Side-chain swaps in a nanobody modelled against an Aliidongia DUF6916 protein

The starting design is a nanobody that lays its CDR3 loop across the strands and adjoining loops of a DUF6916 domain-containing protein from Aliidongia. All structures and binding effects described here are computed, not measured. Numbering runs sequentially along each chain, without an antibody scheme.

Target sequence: MDQPPMDQQITADDFSPLVGRAFAPVGREERLTLVSVERGRVPPRATLRQPFVLFFQGSQDRLLPEGIYRFEVDGGRSFEFHVMPILTPPGAPQDYQAVFN

Starting nanobody: QVQLVESGGGLVQAGGSLRLSCAASGSISSIYQMGWYRQAPGKQRELVAAITGGGSIFYADSVKGRFTISRDNAKNTVYLQMNSLKPGDTAVYYCNLIQRVNGEFYFYWGQGTQVTVSS

Folding the sequences together gives this model.
Amino acid sequence: MDQPPMDQQITADDFSPLVGRAFAPVGREERLTLVSVERGRVPPRATLRQPFVLFFQGSQDRLLPEGIYRFEVDGGRSFEFHVMPILTPPGAPQDYQAVFN
Amino acid sequence: QVQLVESGGGLVQAGGSLRLSCAASGSISSIYQMGWYRQAPGKQRELVAAITGGGSIFYADSVKGRFTISRDNAKNTVYLQMNSLKPGDTAVYYCNLIQRVNGEFYFYWGQGTQVTVSS
């Protein structure tokens, strides 16, 4: 029923060990550091994957525009997901989110 | 608990317009993000547009310039104005709401509304 290969049955557990690692979008110079993995809650009868939000930081010098990218992580694993920049205080690293519903 | 009520879907000819609405009700305290996803048969659900609690707005490349997301904060309602519709926009459109309460994220989905664009 569900089509797992496109999102590869990705869960928050796939990302937890990668906190602190650099994610490199293929074909781009920008680098995002995974800062946290925030697991979400759903109503009790949910049958879907537990949702989660990834937060990344990158340079204010090079904004990665929102979009779907294939990210390579040092150590060879890659992931494809939507990421978008979010409001960031001046002078701080640029924040990004990736929501996995 | 939070409930999402979607409306505005239907059948429309290519080039036409539709306006989707999603009203959120229940225990709403701190909306982090509201948005629209869509899923066509045989495809994965994809983000269409989102608006954050801070007012940042994002669109999928395939809809930029044609779709507009907006929000009525007083009604906890998000809208998707869809112009210049194409057959490739045919999908079930789902409303999504994310709250952040005491550092924890809570995710809610609507039941979906069908949009069918005939050529």

In CDR3, Phe105 and Phe107 form backbone hydrogen bonds with target Arg41, whose side chain pairs with binder Glu104. Binder Phe107 also lies among target Gly40, Pro51, Val53, Val99 and Asn101. In CDR1, Tyr32 and Gln33 hydrogen-bond to target Gln97, while Phe58 of CDR2 rests on target Glu66 and Met84. Each candidate is made from, and compared with, the best design so far.

1. Y32F/F105I/F107L gives a large predicted loss. Binder residue 32 gives up the hydroxyl available to target Gln97, and both CDR3 rings beside target Val53 become smaller aliphatic groups. No reliable pose emerges, so the responsible swap is unclear.

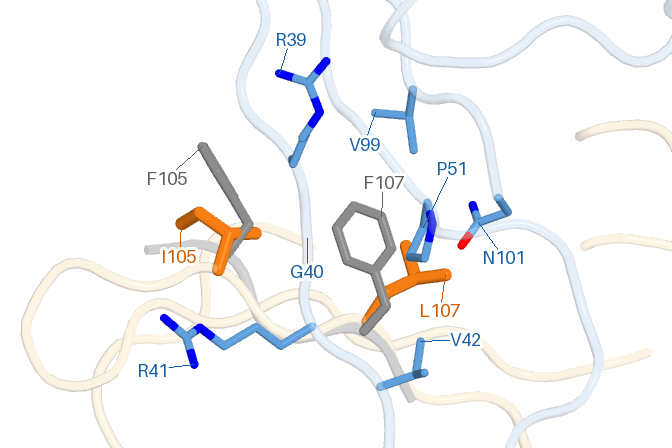
F107L and F105I overlaid on the earlier pose near target Arg41, Pro51 and Val99, with old side chains gray, new ones orange and target residues blue. Dashes in these pictures mark polar contacts in a single prediction; only those that persist from model to model count as bonds in the text.

2. Y32D/Q33N is expected to hurt. Both binder side chains that bonded to target Gln97 become shorter, and the ring against target Phe55 disappears. Reduced reach is a plausible cause, although the pose is uncertain.

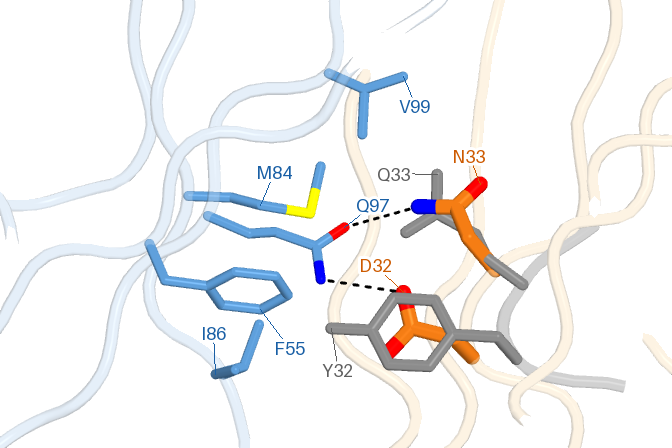
Q33N and Y32D near target Phe55 and Gln97.

3. With N96K/R100I, predicted binding is much weaker. Binder Asn96 hydrogen-bonded to target Asn101, and a long, charged lysine may fit poorly there. Binder Arg100 only grazed target Phe55. The candidate cannot be placed with confidence.

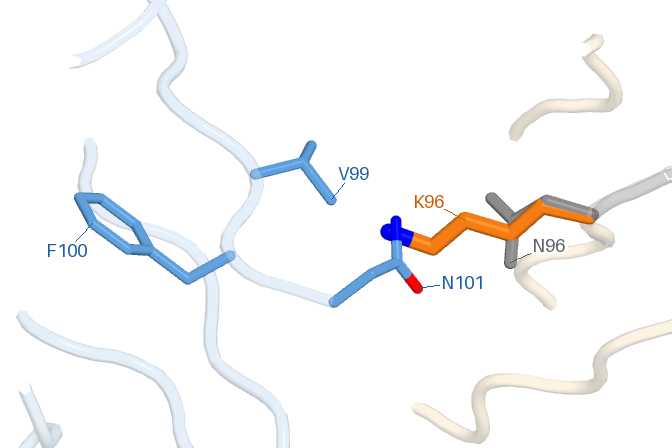
N96K overlaid on the earlier pose, by target Val99 and Asn101.

4. Y32S/F58E/Y108E is expected to hurt badly and leaves the pose unresolved. It strips away the binder rings that covered target Phe55, Met84 and Pro43. The new Glu58 could also be repelled by target Glu66.

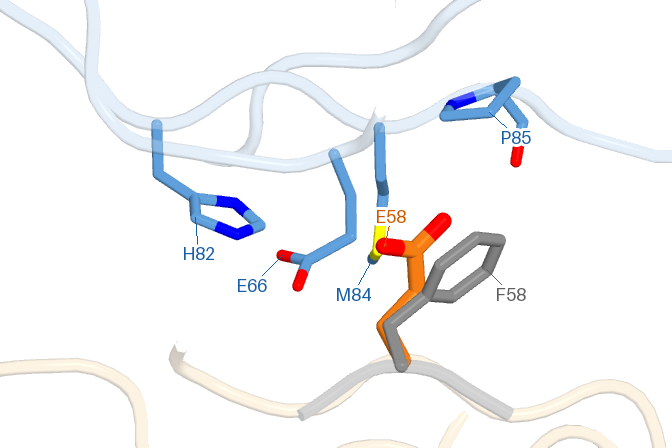
F58E overlaid on the earlier pose, by target Glu66, His82 and Met84.

5. R100Y/Y106T brings a predicted loss. Binder Tyr106 lay against target Arg41, and threonine offers much less surface to that long side chain. With no dependable pose, the effect of replacing binder Arg100 cannot be separated out.

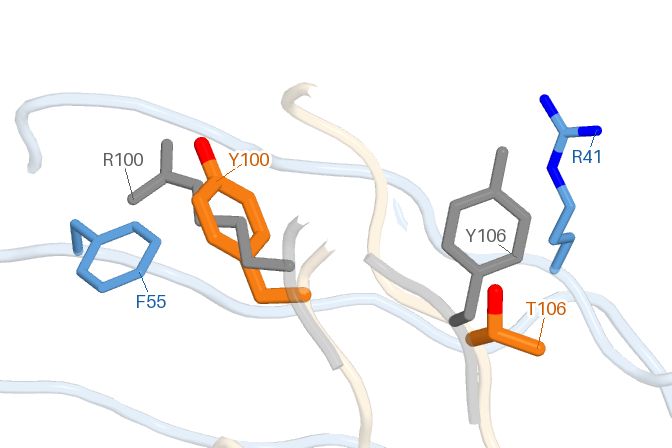
Y106T and R100Y near target Arg41 and Phe55.

6. Predicted binding falls sharply with Y32G/I98S, and no clear pose remains. Glycine leaves no side chain for target Phe55 or Gln97, while serine replaces the binder isoleucine on target Val99. Both swaps probably sacrifice nonpolar contact.

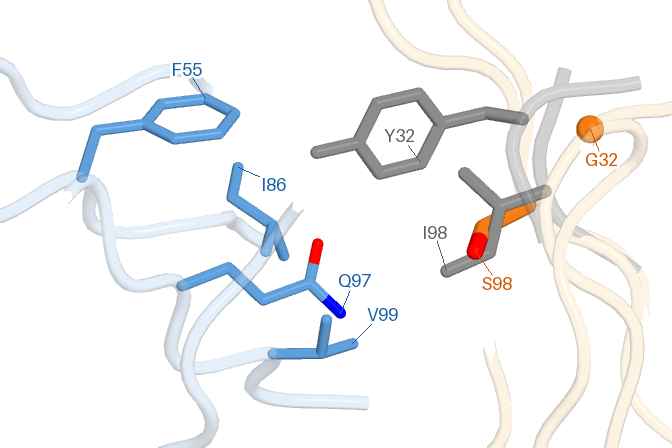
Y32G and I98S overlaid on the earlier pose, by target Phe55, Gln97 and Val99.

7. I98V/F105Q produces a large predicted loss. Valine shortens the binder's reach toward target Val99, and glutamine brings a polar amide to the site by target Val53 and Phe55. Either could loosen the fit, but the model settles on no pose.

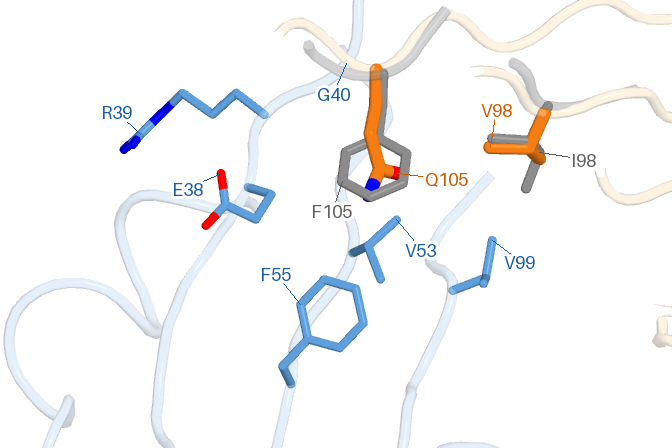
F105Q and I98V overlaid on the earlier pose, by target Val53, Phe55 and Val99.

8. For Q33L/F58Y/F105L, predicted binding is weaker. Binder residue 33 can no longer hydrogen-bond to target Gln97, residue 58 adds a hydroxyl near target Glu66 and Met84, and residue 105 shrinks but stays nonpolar. The uncertain pose does not show which matters.

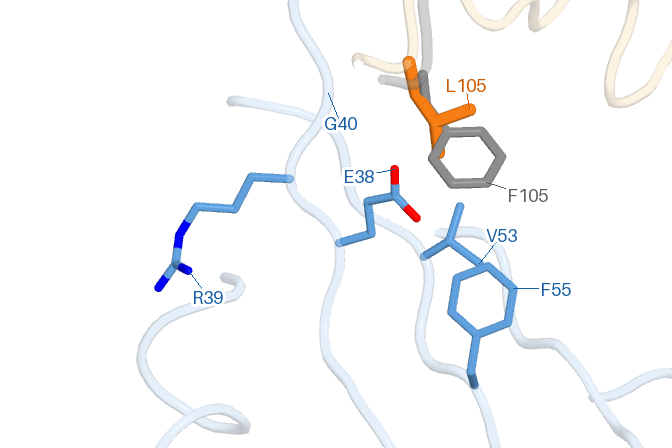
F105L near target Glu38, Val53 and Phe55.

9. S56Q/Y106W is expected to help and becomes the best design so far. Binder Ser56 had no stable contact, whereas the longer Gln56 lies against target Met84 and hydrogen-bonds to the backbone of Pro85. Binder Trp106 keeps the contact with target Arg41 and extends to Val42. Either addition may explain the gain.

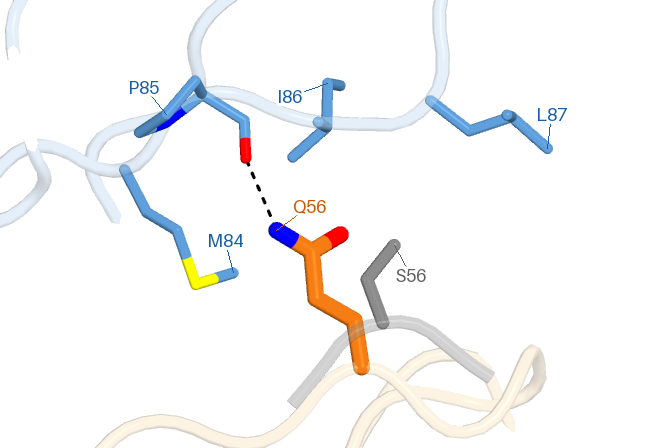
S56Q near target Met84, Pro85, Ile86 and Leu87.

10. F105W/W106T leads to much weaker predicted binding and no trustworthy pose. Threonine removes the broad binder ring over target Arg41 and Val42, while Trp105 may be too bulky beside target Val53. Both candidates carrying Thr106 have lost ground, though each has another swap.

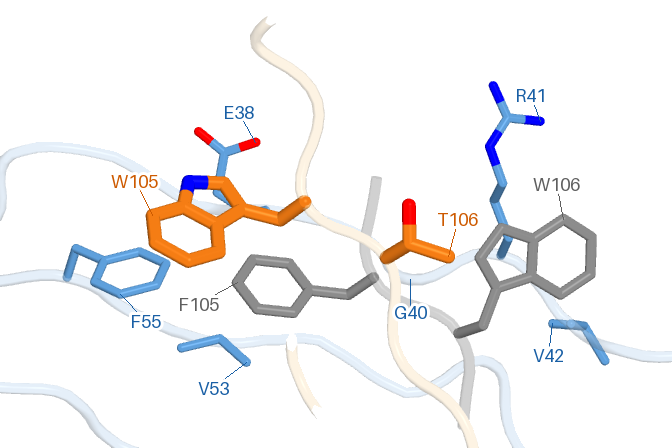
F105W and W106T near target Arg41, Val42 and Val53.

11. A large predicted loss follows F58S/F107Y. Serine is probably too small to cover target Glu66, His82 and Met84 as binder Phe58 did. Tyr107 adds a hydroxyl that may lack room near target Pro51. The pose is too uncertain to confirm either idea.

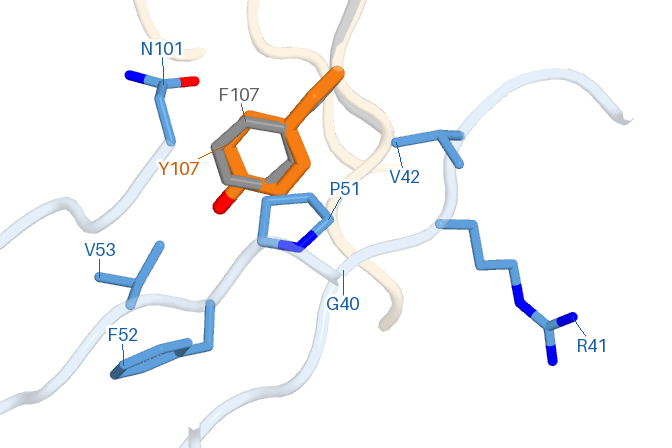
F107Y overlaid on the earlier pose, by target Gly40, Pro51 and Asn101.

12. F58Y/N96S/F107W is expected to hurt severely. It enlarges the binder rings on target Met84 and Pro51 and shortens a hydrogen-bond partner of target Asn101. No convincing pose is found, and crowding or lost reach could be responsible.

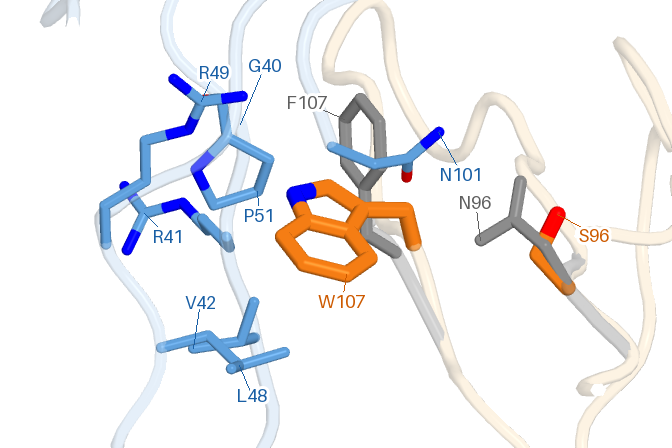
F107W and N96S overlaid on the earlier pose, by target Pro51 and Asn101.

13. Y32H/F105L yields a predicted gain and is carried forward. Binder His32 still touches target Phe55 and hydrogen-bonds to Gln97, suggesting that a smaller polar ring suffices. Binder Leu105 gives up target Phe55 but keeps Glu38, Val53 and the backbone bond to Arg41. Binder Phe107 loses target Val99, while binder Arg100 gains a salt bridge with target Glu38, perhaps using space the swaps free. Leu105 also appeared in candidate 8, so its companions evidently matter.

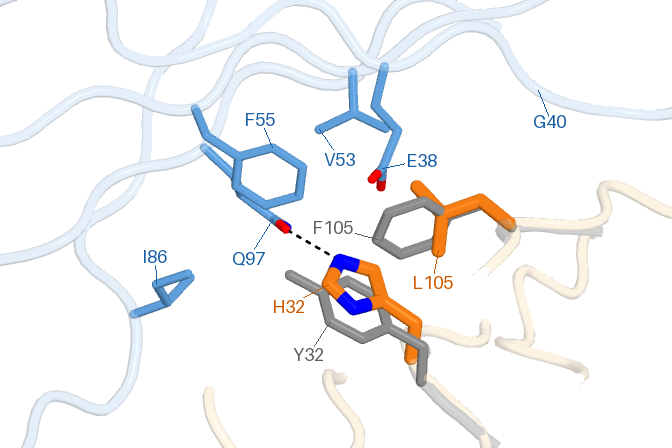
F105L and Y32H near target Glu38, Val53, Phe55 and Gln97.

14. With R100D/L105H/F107W, predicted binding drops steeply and the pose becomes unreliable. Aspartate replaces the binder's positive partner for target Glu38 with a like charge. Histidine adds polarity beside target Val53, and tryptophan adds bulk by Pro51. Any of these could contribute.

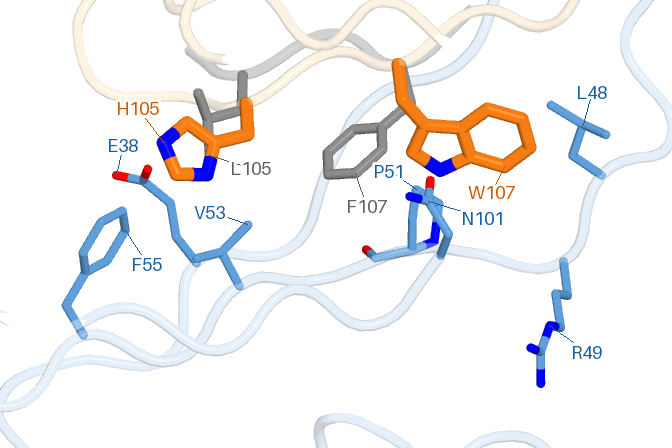
F107W and L105H overlaid on the earlier pose, by target Glu38, Pro51 and Val53.

15. Q33L/L105F results in a predicted loss. Binder Leu33 trades the hydrogen bond to target Gln97 for contact with Met84. Binder Phe105 regains target Phe55, and binder Phe107 picks up Val53 and Val99. However, binder Tyr37 and Phe58 lose packing on target Asn101 and His82, respectively, and the Arg100 salt bridge to target Glu38 disappears. That bridge may be worth more than the added packing.

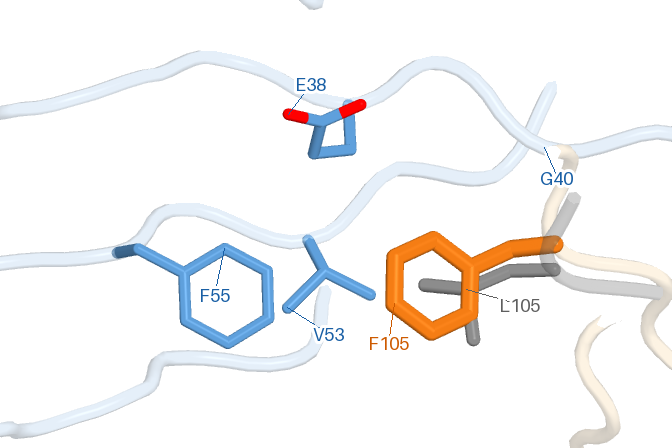
L105F near target Glu38, Gly40, Val53 and Phe55.

16. Predicted binding is far weaker for L105S/Y108V, which has no well-defined pose. The binder side chains on target Val53 and Pro43 both shrink, probably leaving those nonpolar surfaces poorly covered.

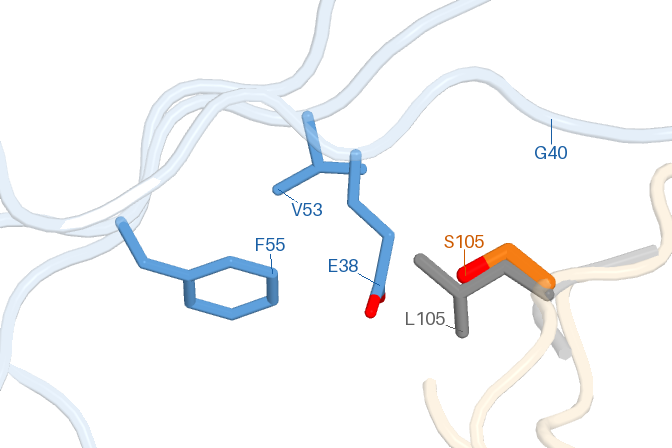
L105S overlaid on the earlier pose, by target Glu38 and Val53.

17. Q33L/G54A/E104L is expected to help and becomes the best design so far. Binder Leu33 drops the bond to target Gln97 and only brushes Met84 and Val99, while Ala54 makes no lasting contact. Binder Leu104 gives up the salt bridge to target Arg41, lightly touching it and Glu38. Binder Phe58 shifts from target His82 to Pro85, binder Leu47 takes up His82, and binder His32 leaves target Phe55. These contacts do not readily explain the gain, though removing a negative charge near target Glu38 may help.

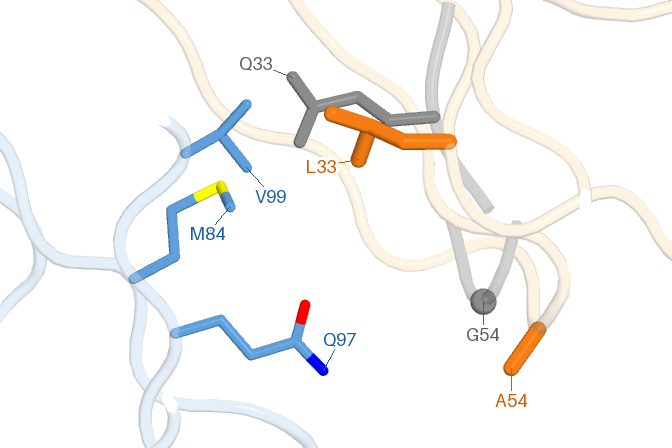
Q33L and G54A near target Met84, Gln97 and Val99.

18. R100D/L104Q/W106Y causes a large predicted loss. Binder Gln104 lies against target Arg41 and hydrogen-bonds to the backbone of Arg39. However, binder Asp100 cannot keep the salt bridge with target Glu38, binder Leu105 also loses Glu38, and binder Tyr106 no longer reaches target Val42. These losses appear to outweigh the new bond.

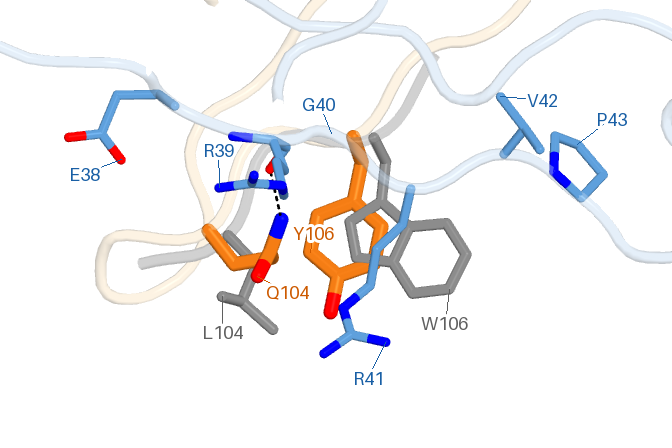
L104Q and W106Y near target Arg39, Arg41 and Val42.

Candidate 17 is the best design overall, with a confidently modelled interface and much stronger predicted binding than the start. It carries Y32H/Q33L/G54A/S56Q/E104L/F105L/Y106W.

Final nanobody: QVQLVESGGGLVQAGGSLRLSCAASGSISSIHLMGWYRQAPGKQRELVAAITGAGQIFYADSVKGRFTISRDNAKNTVYLQMNSLKPGDTAVYYCNLIQRVNGLLWFYWGQGTQVTVSS

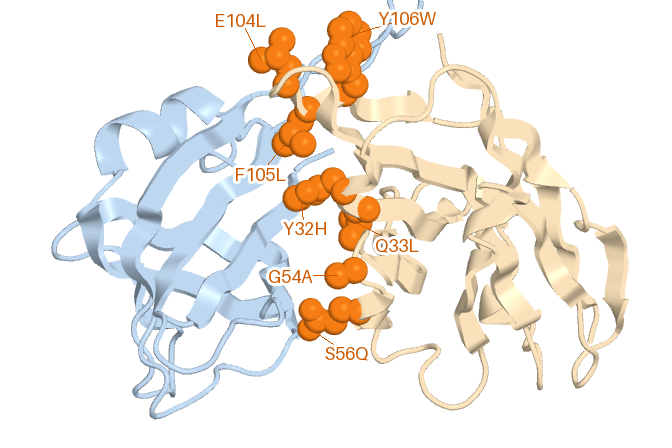
The final complex, with the target pale blue, the binder pale orange and side chains that differ from the start as orange spheres.

Because the swaps came in groups, single-position preferences are inferences. The predictions favor a CDR3 whose backbone bonds to target Arg41 at binder positions 105 and 107. They favor leucine at 105 against target Val53, tryptophan at 106 over Arg41 and Val42, phenylalanine at 107 by Pro51, and a positive residue at 100 facing Glu38. The binder's Ile98 on target Val99, Tyr108 on Pro43, and Tyr37 and Asn96 bonded to Asn101 persist throughout the improving designs.

Outside CDR3, the predictions favor a polar ring at binder position 32 for target Gln97, phenylalanine at 58 over Met84, and glutamine at 56 to reach the backbone of Pro85 and Leu87. The original polar contacts at 33 and 104 appear dispensable. The changes to avoid, on these predictions, are an acid at 100, polar or oversized residues at 105, replacement of Phe58 or Phe107, and small side chains at 32, 98, 106 or 108.